Shaping a nanobody against a winged helix-turn-helix regulator

The surface this nanobody covers is mostly helical, with a short stretch of loop, and mixes hydrophobic side chains with charged ones. It belongs to a winged helix-turn-helix transcriptional regulator from Kitasatospora purpureofusca's genus, the species Kitasatospora purpeofusca.

Target sequence: MTRSQAARTNVCGVTAVVAVIDGRWKTSLLWLLESGPQRPAEIRRRLPGLSEKVLTQALREMESDGLVHREVHDVLPLKTVYSLTDFGRRLCDALGPVSDLGHERLDRMTAERAEQAEQAVEAERAAQAGPSVS

Starting nanobody: QVQLQESGGGLVQAGGSLRLSCAVSGSTSRILILDWYRQAPGKQRELVASLLMRSIKSYADSVKGRFTITRDNAKNTVYLQMNSLKPEDTAVYYCHAGTARVFPTGEALDYWGQGTQVTVSS

All structures and binding changes here come from a computer model judging predicted interfaces, not from measurement. Each round edits the incumbent, the best design so far, and edits carry forward only when they produce a new incumbent. Edited residues always belong to the binder.

Round 1 changes isoleucine 33 to leucine in CDR1, where it rests against the target's Leu32, Ser35 and Arg46. The edit is predicted to be tolerated, and the incumbent stays. Leucine keeps the same neighbours, suggesting that either isomer fits.

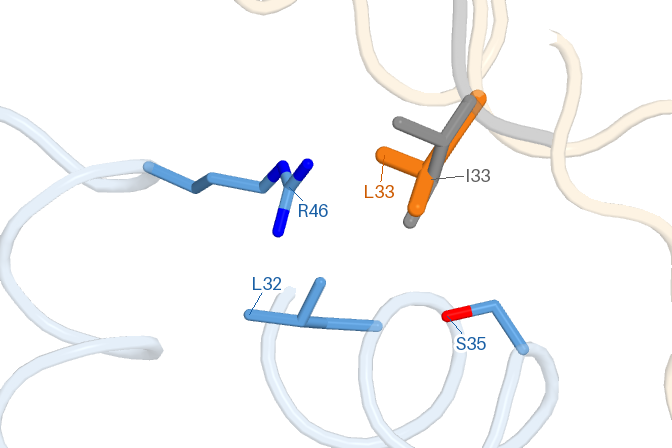
Isoleucine 33 to leucine, with the old side chain gray, the new one orange, and target Leu32, Ser35 and Arg46 blue. In every panel, a dashed line is a polar contact in that particular model; the text goes by what most predictions agree on, which may be fewer bonds.

Round 2 pairs isoleucine 56 to valine in CDR2 with threonine 99 to histidine in CDR3. Ile56 lies against target Leu47, while Thr99 grazes target Glu34 and Ser35. The pair is predicted to diminish binding. The variant cannot be placed reliably, and either edit could be responsible.

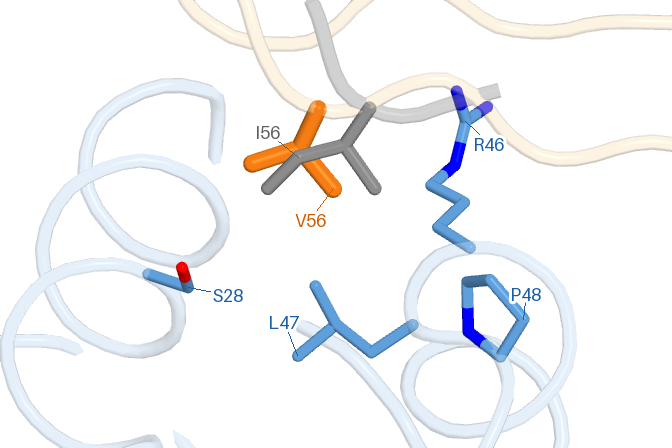
Isoleucine 56 to valine, beside target Ser28, Arg46, Leu47 and Pro48.

Round 3 changes aspartate 35 to proline in CDR1, where the aspartate forms a salt bridge with target Arg46. This is predicted to be severely damaging. No dependable pose emerges, but proline removes both the charge and a backbone hydrogen-bond donor, so it may disturb interface and fold together.

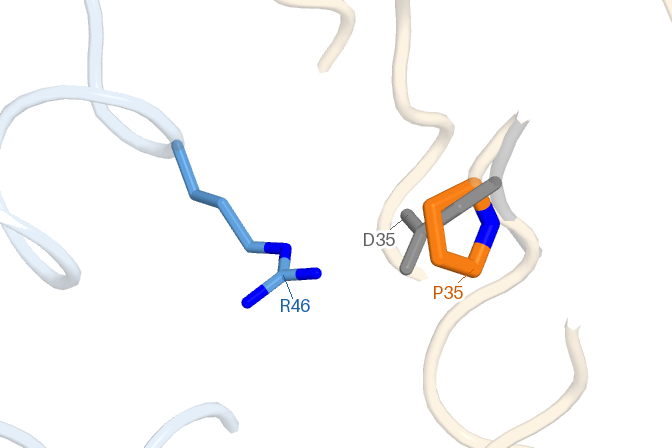
Aspartate 35 to proline, overlaid on the earlier pose beside target Arg46.

Round 4 combines serine 55 to asparagine in CDR2 with glycine 98 to lysine in CDR3. Neither original residue touches the target consistently. The edits are predicted to boost binding, and both enter the incumbent. Lys98 reaches target Ser35, which binder Ile33 stops touching, and Asn55 brushes target Leu106. The added reach may help, though the credit cannot be divided.

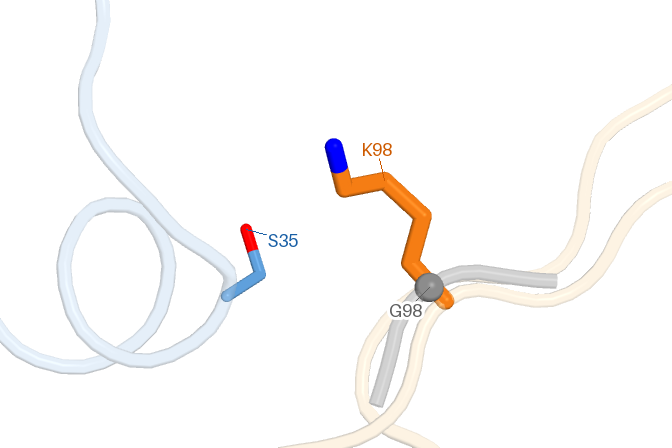
Glycine 98 to lysine, beside target Ser35.

Round 5 changes valine 102 to serine, threonine 105 to arginine and leucine 109 to glutamine, all CDR3 positions without a lasting contact. Predicted binding is about the same, so the incumbent stands. The replacements also stay clear of the target, which probably explains the indifference.

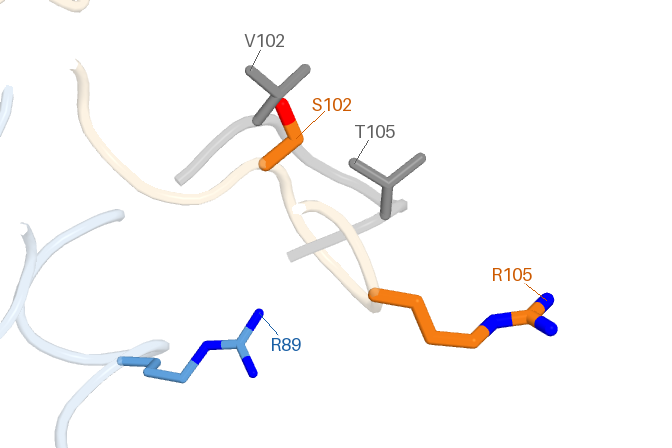
Valine 102 to serine and threonine 105 to arginine, with target Arg89.

Round 6 tries isoleucine 56 to leucine with arginine 101 to lysine. Ile56 now skims target Ser28, Arg46 and Leu47, and Arg101 in CDR3 lies against target Arg89 despite their like charges. The combination is predicted to diminish binding sharply. Without a trustworthy pose the cause is unclear, but conservative edits are not automatically safe.

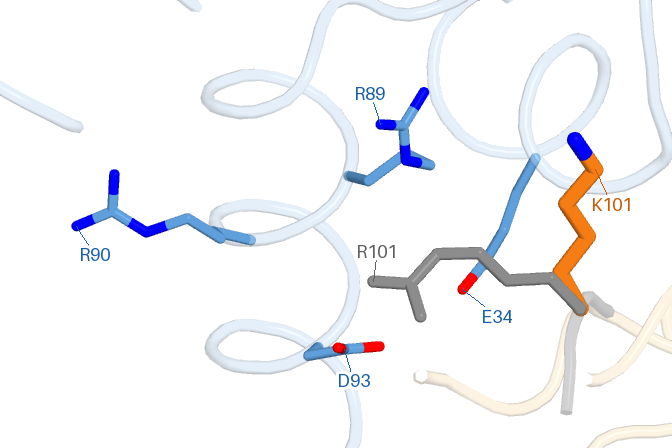
Arginine 101 to lysine, with target Glu34, Arg89, Arg90 and Asp93.

Round 7 changes leucine 52 to threonine, at a CDR2 position that presses on target Leu32. The edit is predicted to be highly damaging. The complex cannot be modelled confidently; a shorter, more polar side chain plausibly covers this hydrophobic spot poorly.

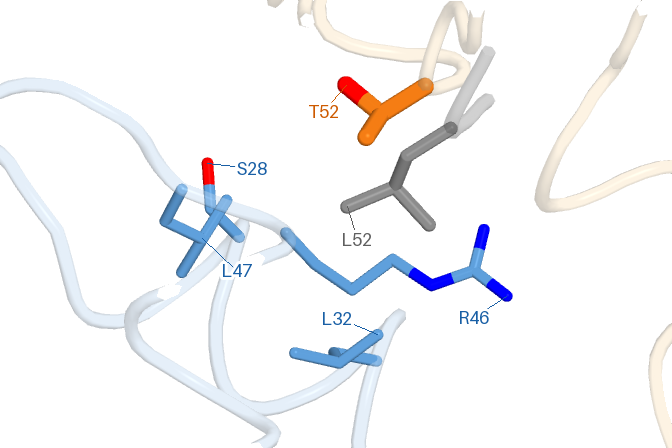
Leucine 52 to threonine, with target Ser28, Leu32, Arg46 and Leu47.

Round 8 brings serine 58 to histidine, threonine 99 to serine and phenylalanine 103 to isoleucine. Ser58 in CDR2 hydrogen-bonds to the backbone of target Arg45 and sits against target Arg46 and Pro48. Thr99 grazes target Ser35, and Phe103 grazes target Asp93. The set is predicted to diminish binding greatly, and it yields no reliable pose. Histidine may crowd the serine's site, although its effect is not isolated.

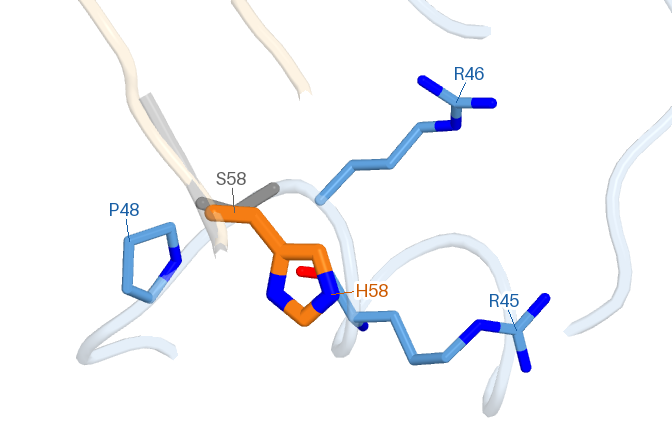
Serine 58 to histidine, beside target Arg45, Arg46 and Pro48.

Round 9 changes serine 50 to aspartate and arginine 54 to tryptophan in CDR2, plus lysine 98 to serine. Ser50 hydrogen-bonds to target Arg46, Arg54 leans on target His103, and Lys98 meets target Ser35. Together the edits are predicted to be very damaging. Several contact sites change at once, and no convincing structure shows which matters.

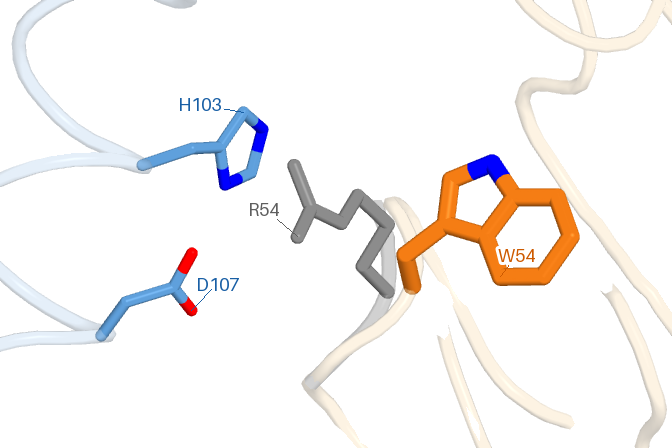
Arginine 54 to tryptophan, overlaid on the earlier pose with target His103 and Asp107.

Round 10 combines isoleucine 33 to leucine, leucine 34 to aspartate in CDR1, and valine 102 to serine. Only Ile33 has a steady contact, with target Arg46. The set is predicted to be advantageous and becomes the incumbent. Leu33 keeps that contact, while binder Asp34 and Ser102 make none. Elsewhere, binder Leu52 gains target Ser28 and Trp31, binder Lys98 hydrogen-bonds to the backbone of target Ser35, and binder Ala100 loosens from target Glu34. The benefit seems indirect. Asp34 is the only edit not seen in an earlier neutral round, but it is not tested alone.

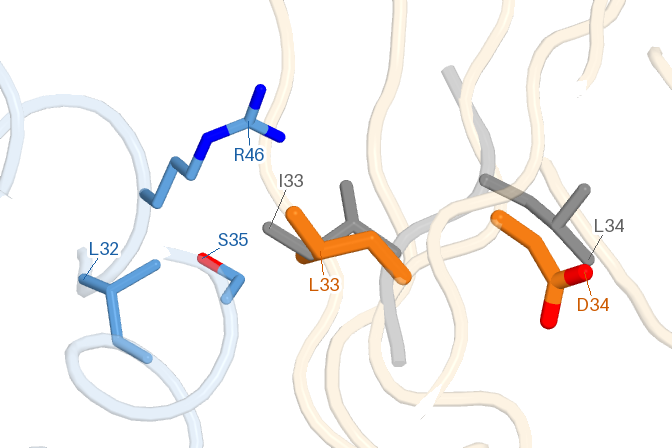
Isoleucine 33 to leucine and leucine 34 to aspartate, with target Leu32, Ser35 and Arg46.

Round 11 edits CDR3 with alanine 100 to serine, alanine 108 to glycine and leucine 109 to glutamine. Ala100 brushes target Glu34, Ala108 rests on target Ser35, and Leu109 has no regular partner. The set is predicted to be tolerated but is not kept. Ser100 still brushes the glutamate, while Gly108 loses its contact. Binder Arg30 gives up a salt bridge to target Glu34, perhaps offset by a new hydrogen bond from the backbone of binder Met53 to target His103.

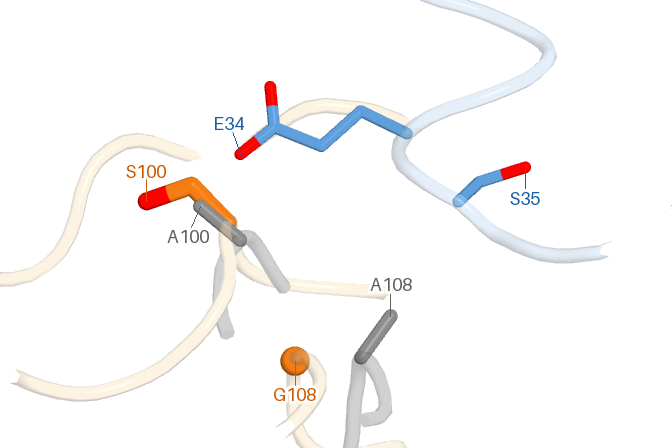
Alanine 108 to glycine and alanine 100 to serine, beside target Glu34 and Ser35.

Round 12 tests alanine 108 to glycine alone, removing the methyl group that meets target Ser35. This is predicted to diminish binding. That contact disappears, as does the one between binder Leu52 and target Ser28. The methyl probably supplies useful packing, and the companion edits in round 11 may have compensated for its loss.

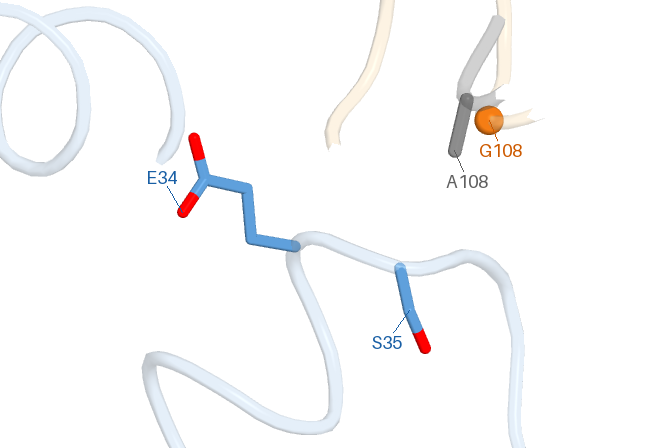
Alanine 108 to glycine, beside target Glu34 and Ser35.

Round 13 joins arginine 101 to leucine with alanine 108 to arginine. Arg101 lies against target Arg89 and now forms a salt bridge with target Asp93, while Ala108 touches target Ser35. The pair is predicted to be damaging. Neither replacement holds a contact, so either loss could contribute.

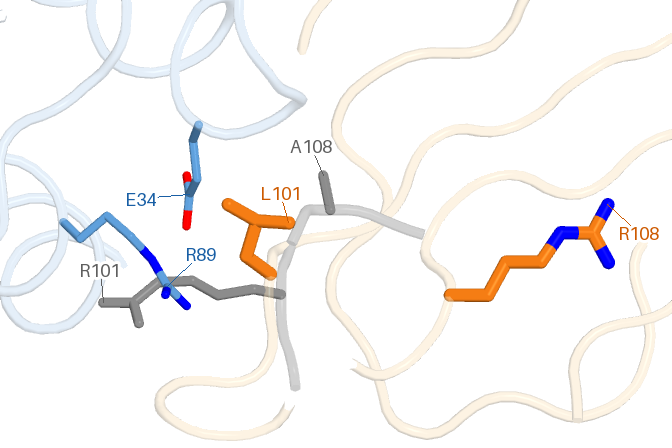
Arginine 101 to leucine and alanine 108 to arginine, with the old binder overlaid on the new pose near target Glu34 and Arg89.

Round 14 changes serine 50 to phenylalanine and alanine 108 to tyrosine, replacing a hydrogen bond to target Arg46 and a contact with target Ser35. The edits are predicted to diminish binding. Phe50 settles against target Leu32 and Arg46, Tyr108 meets target Glu34, and other binder residues gain target Ser28, Trp31 and His103. However, target Arg46 loses binder Leu33 and the bridge from binder Asp35, and target Glu34 loses binder Arg30. The extra packing apparently cannot repay the lost polar bonds.

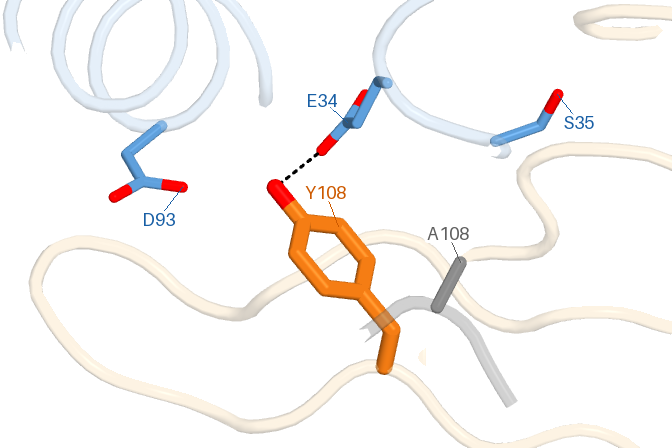
Alanine 108 to tyrosine, with target Glu34, Ser35 and Asp93.

Round 15 changes serine 58 to phenylalanine, where the serine nestles against target Arg46 and Pro48. This is predicted to be strongly damaging. The ring touches target Arg45 and Arg46 but no longer Pro48. Read with round 8, this suggests that the site needs a small side chain.

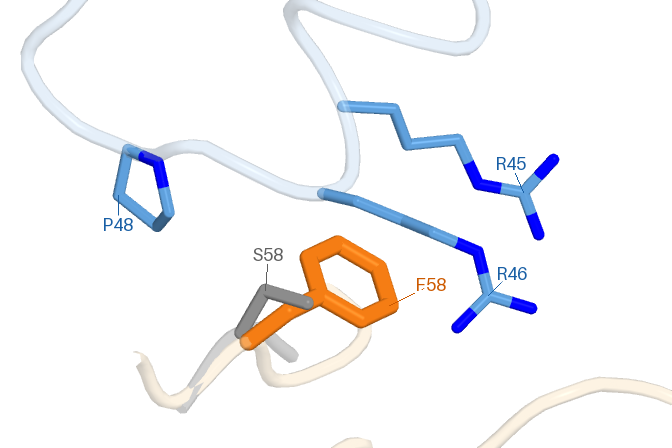
Serine 58 to phenylalanine, beside target Arg45, Arg46 and Pro48.

Round 16 changes phenylalanine 103 to glycine, at a CDR3 position now lacking any stable contact. The edit is predicted to boost binding and joins the incumbent. Glycine makes no contact either, but binder Arg101 gains a salt bridge to target Glu34, while binder Arg30 trades its bridge to that glutamate for a hydrogen bond to the backbone of target Gly96. A more flexible loop may allow this rearrangement.

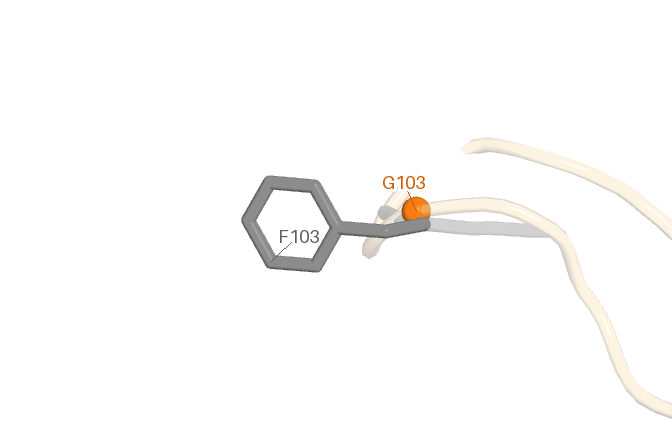
Phenylalanine 103 to glycine, with no target residue near enough to draw.

Round 17 pairs arginine 30 to serine in CDR1 with leucine 52 to isoleucine. Arg30 engages target Gly96 and forms a salt bridge with target Asp100, while Leu52 covers target Ser28, Trp31 and Leu32. The pair is predicted to diminish binding steeply. Ser30 holds no contact, and Ile52 only skims target Trp31 and Leu47. Binder Arg54 also loses target His103, and binder Arg101 loses target Glu34 and Arg89. Isoleucine, like threonine in round 7, branches near the backbone and may fit poorly, but the missing arginine could matter as much.

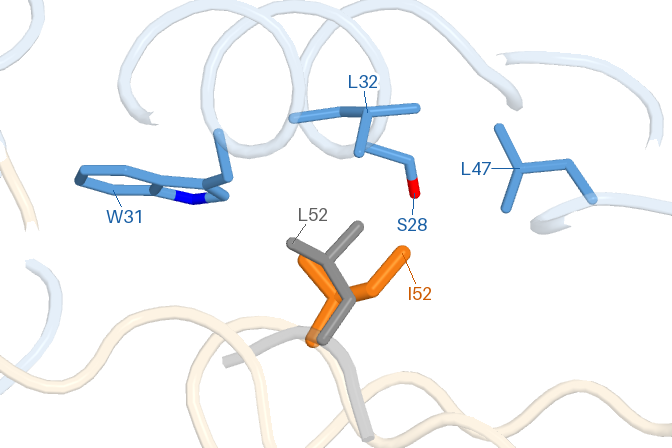
Leucine 52 to isoleucine, with target Ser28, Trp31, Leu32 and Leu47.

The best design overall is the incumbent from round 16, carrying Leu33, Asp34, Asn55, Lys98, Ser102 and Gly103. Together these edits are predicted to boost binding greatly over the start, with moderate confidence in the modelled interface.

Final nanobody: QVQLQESGGGLVQAGGSLRLSCAVSGSTSRILLDDWYRQAPGKQRELVASLLMRNIKSYADSVKGRFTITRDNAKNTVYLQMNSLKPEDTAVYYCHAKTARSGPTGEALDYWGQGTQVTVSS

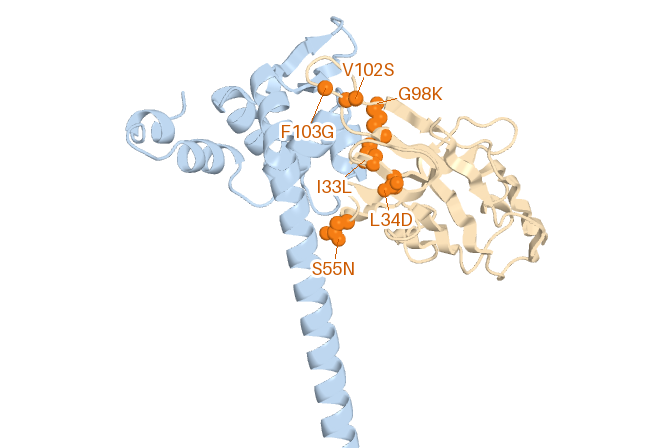
The final complex, with the target pale blue, the binder pale orange and side chains that differ from the start as orange spheres.

The predictions favor a binder that surrounds target Arg46 with an acid at position 35, hydrogen-bond partners at Ser50 and framework Tyr37, an aliphatic residue at 33 and a small serine at 58. They favor hydrophobic cover for target Trp31, Leu32 and Leu47, supplied by binder Leu32, Leu52, Met53 and Ile56. Target Ser35 suits binder Lys98 and Ala108, while binder arginines at 30 and 101 meet the target's acids Asp100, Glu34 and Asp93. Away from direct contact, glycine is preferred to phenylalanine at binder position 103. The predictions argue against proline at binder position 35, bulk at 58, early branching at 52, and trading salt bridges for aromatic packing.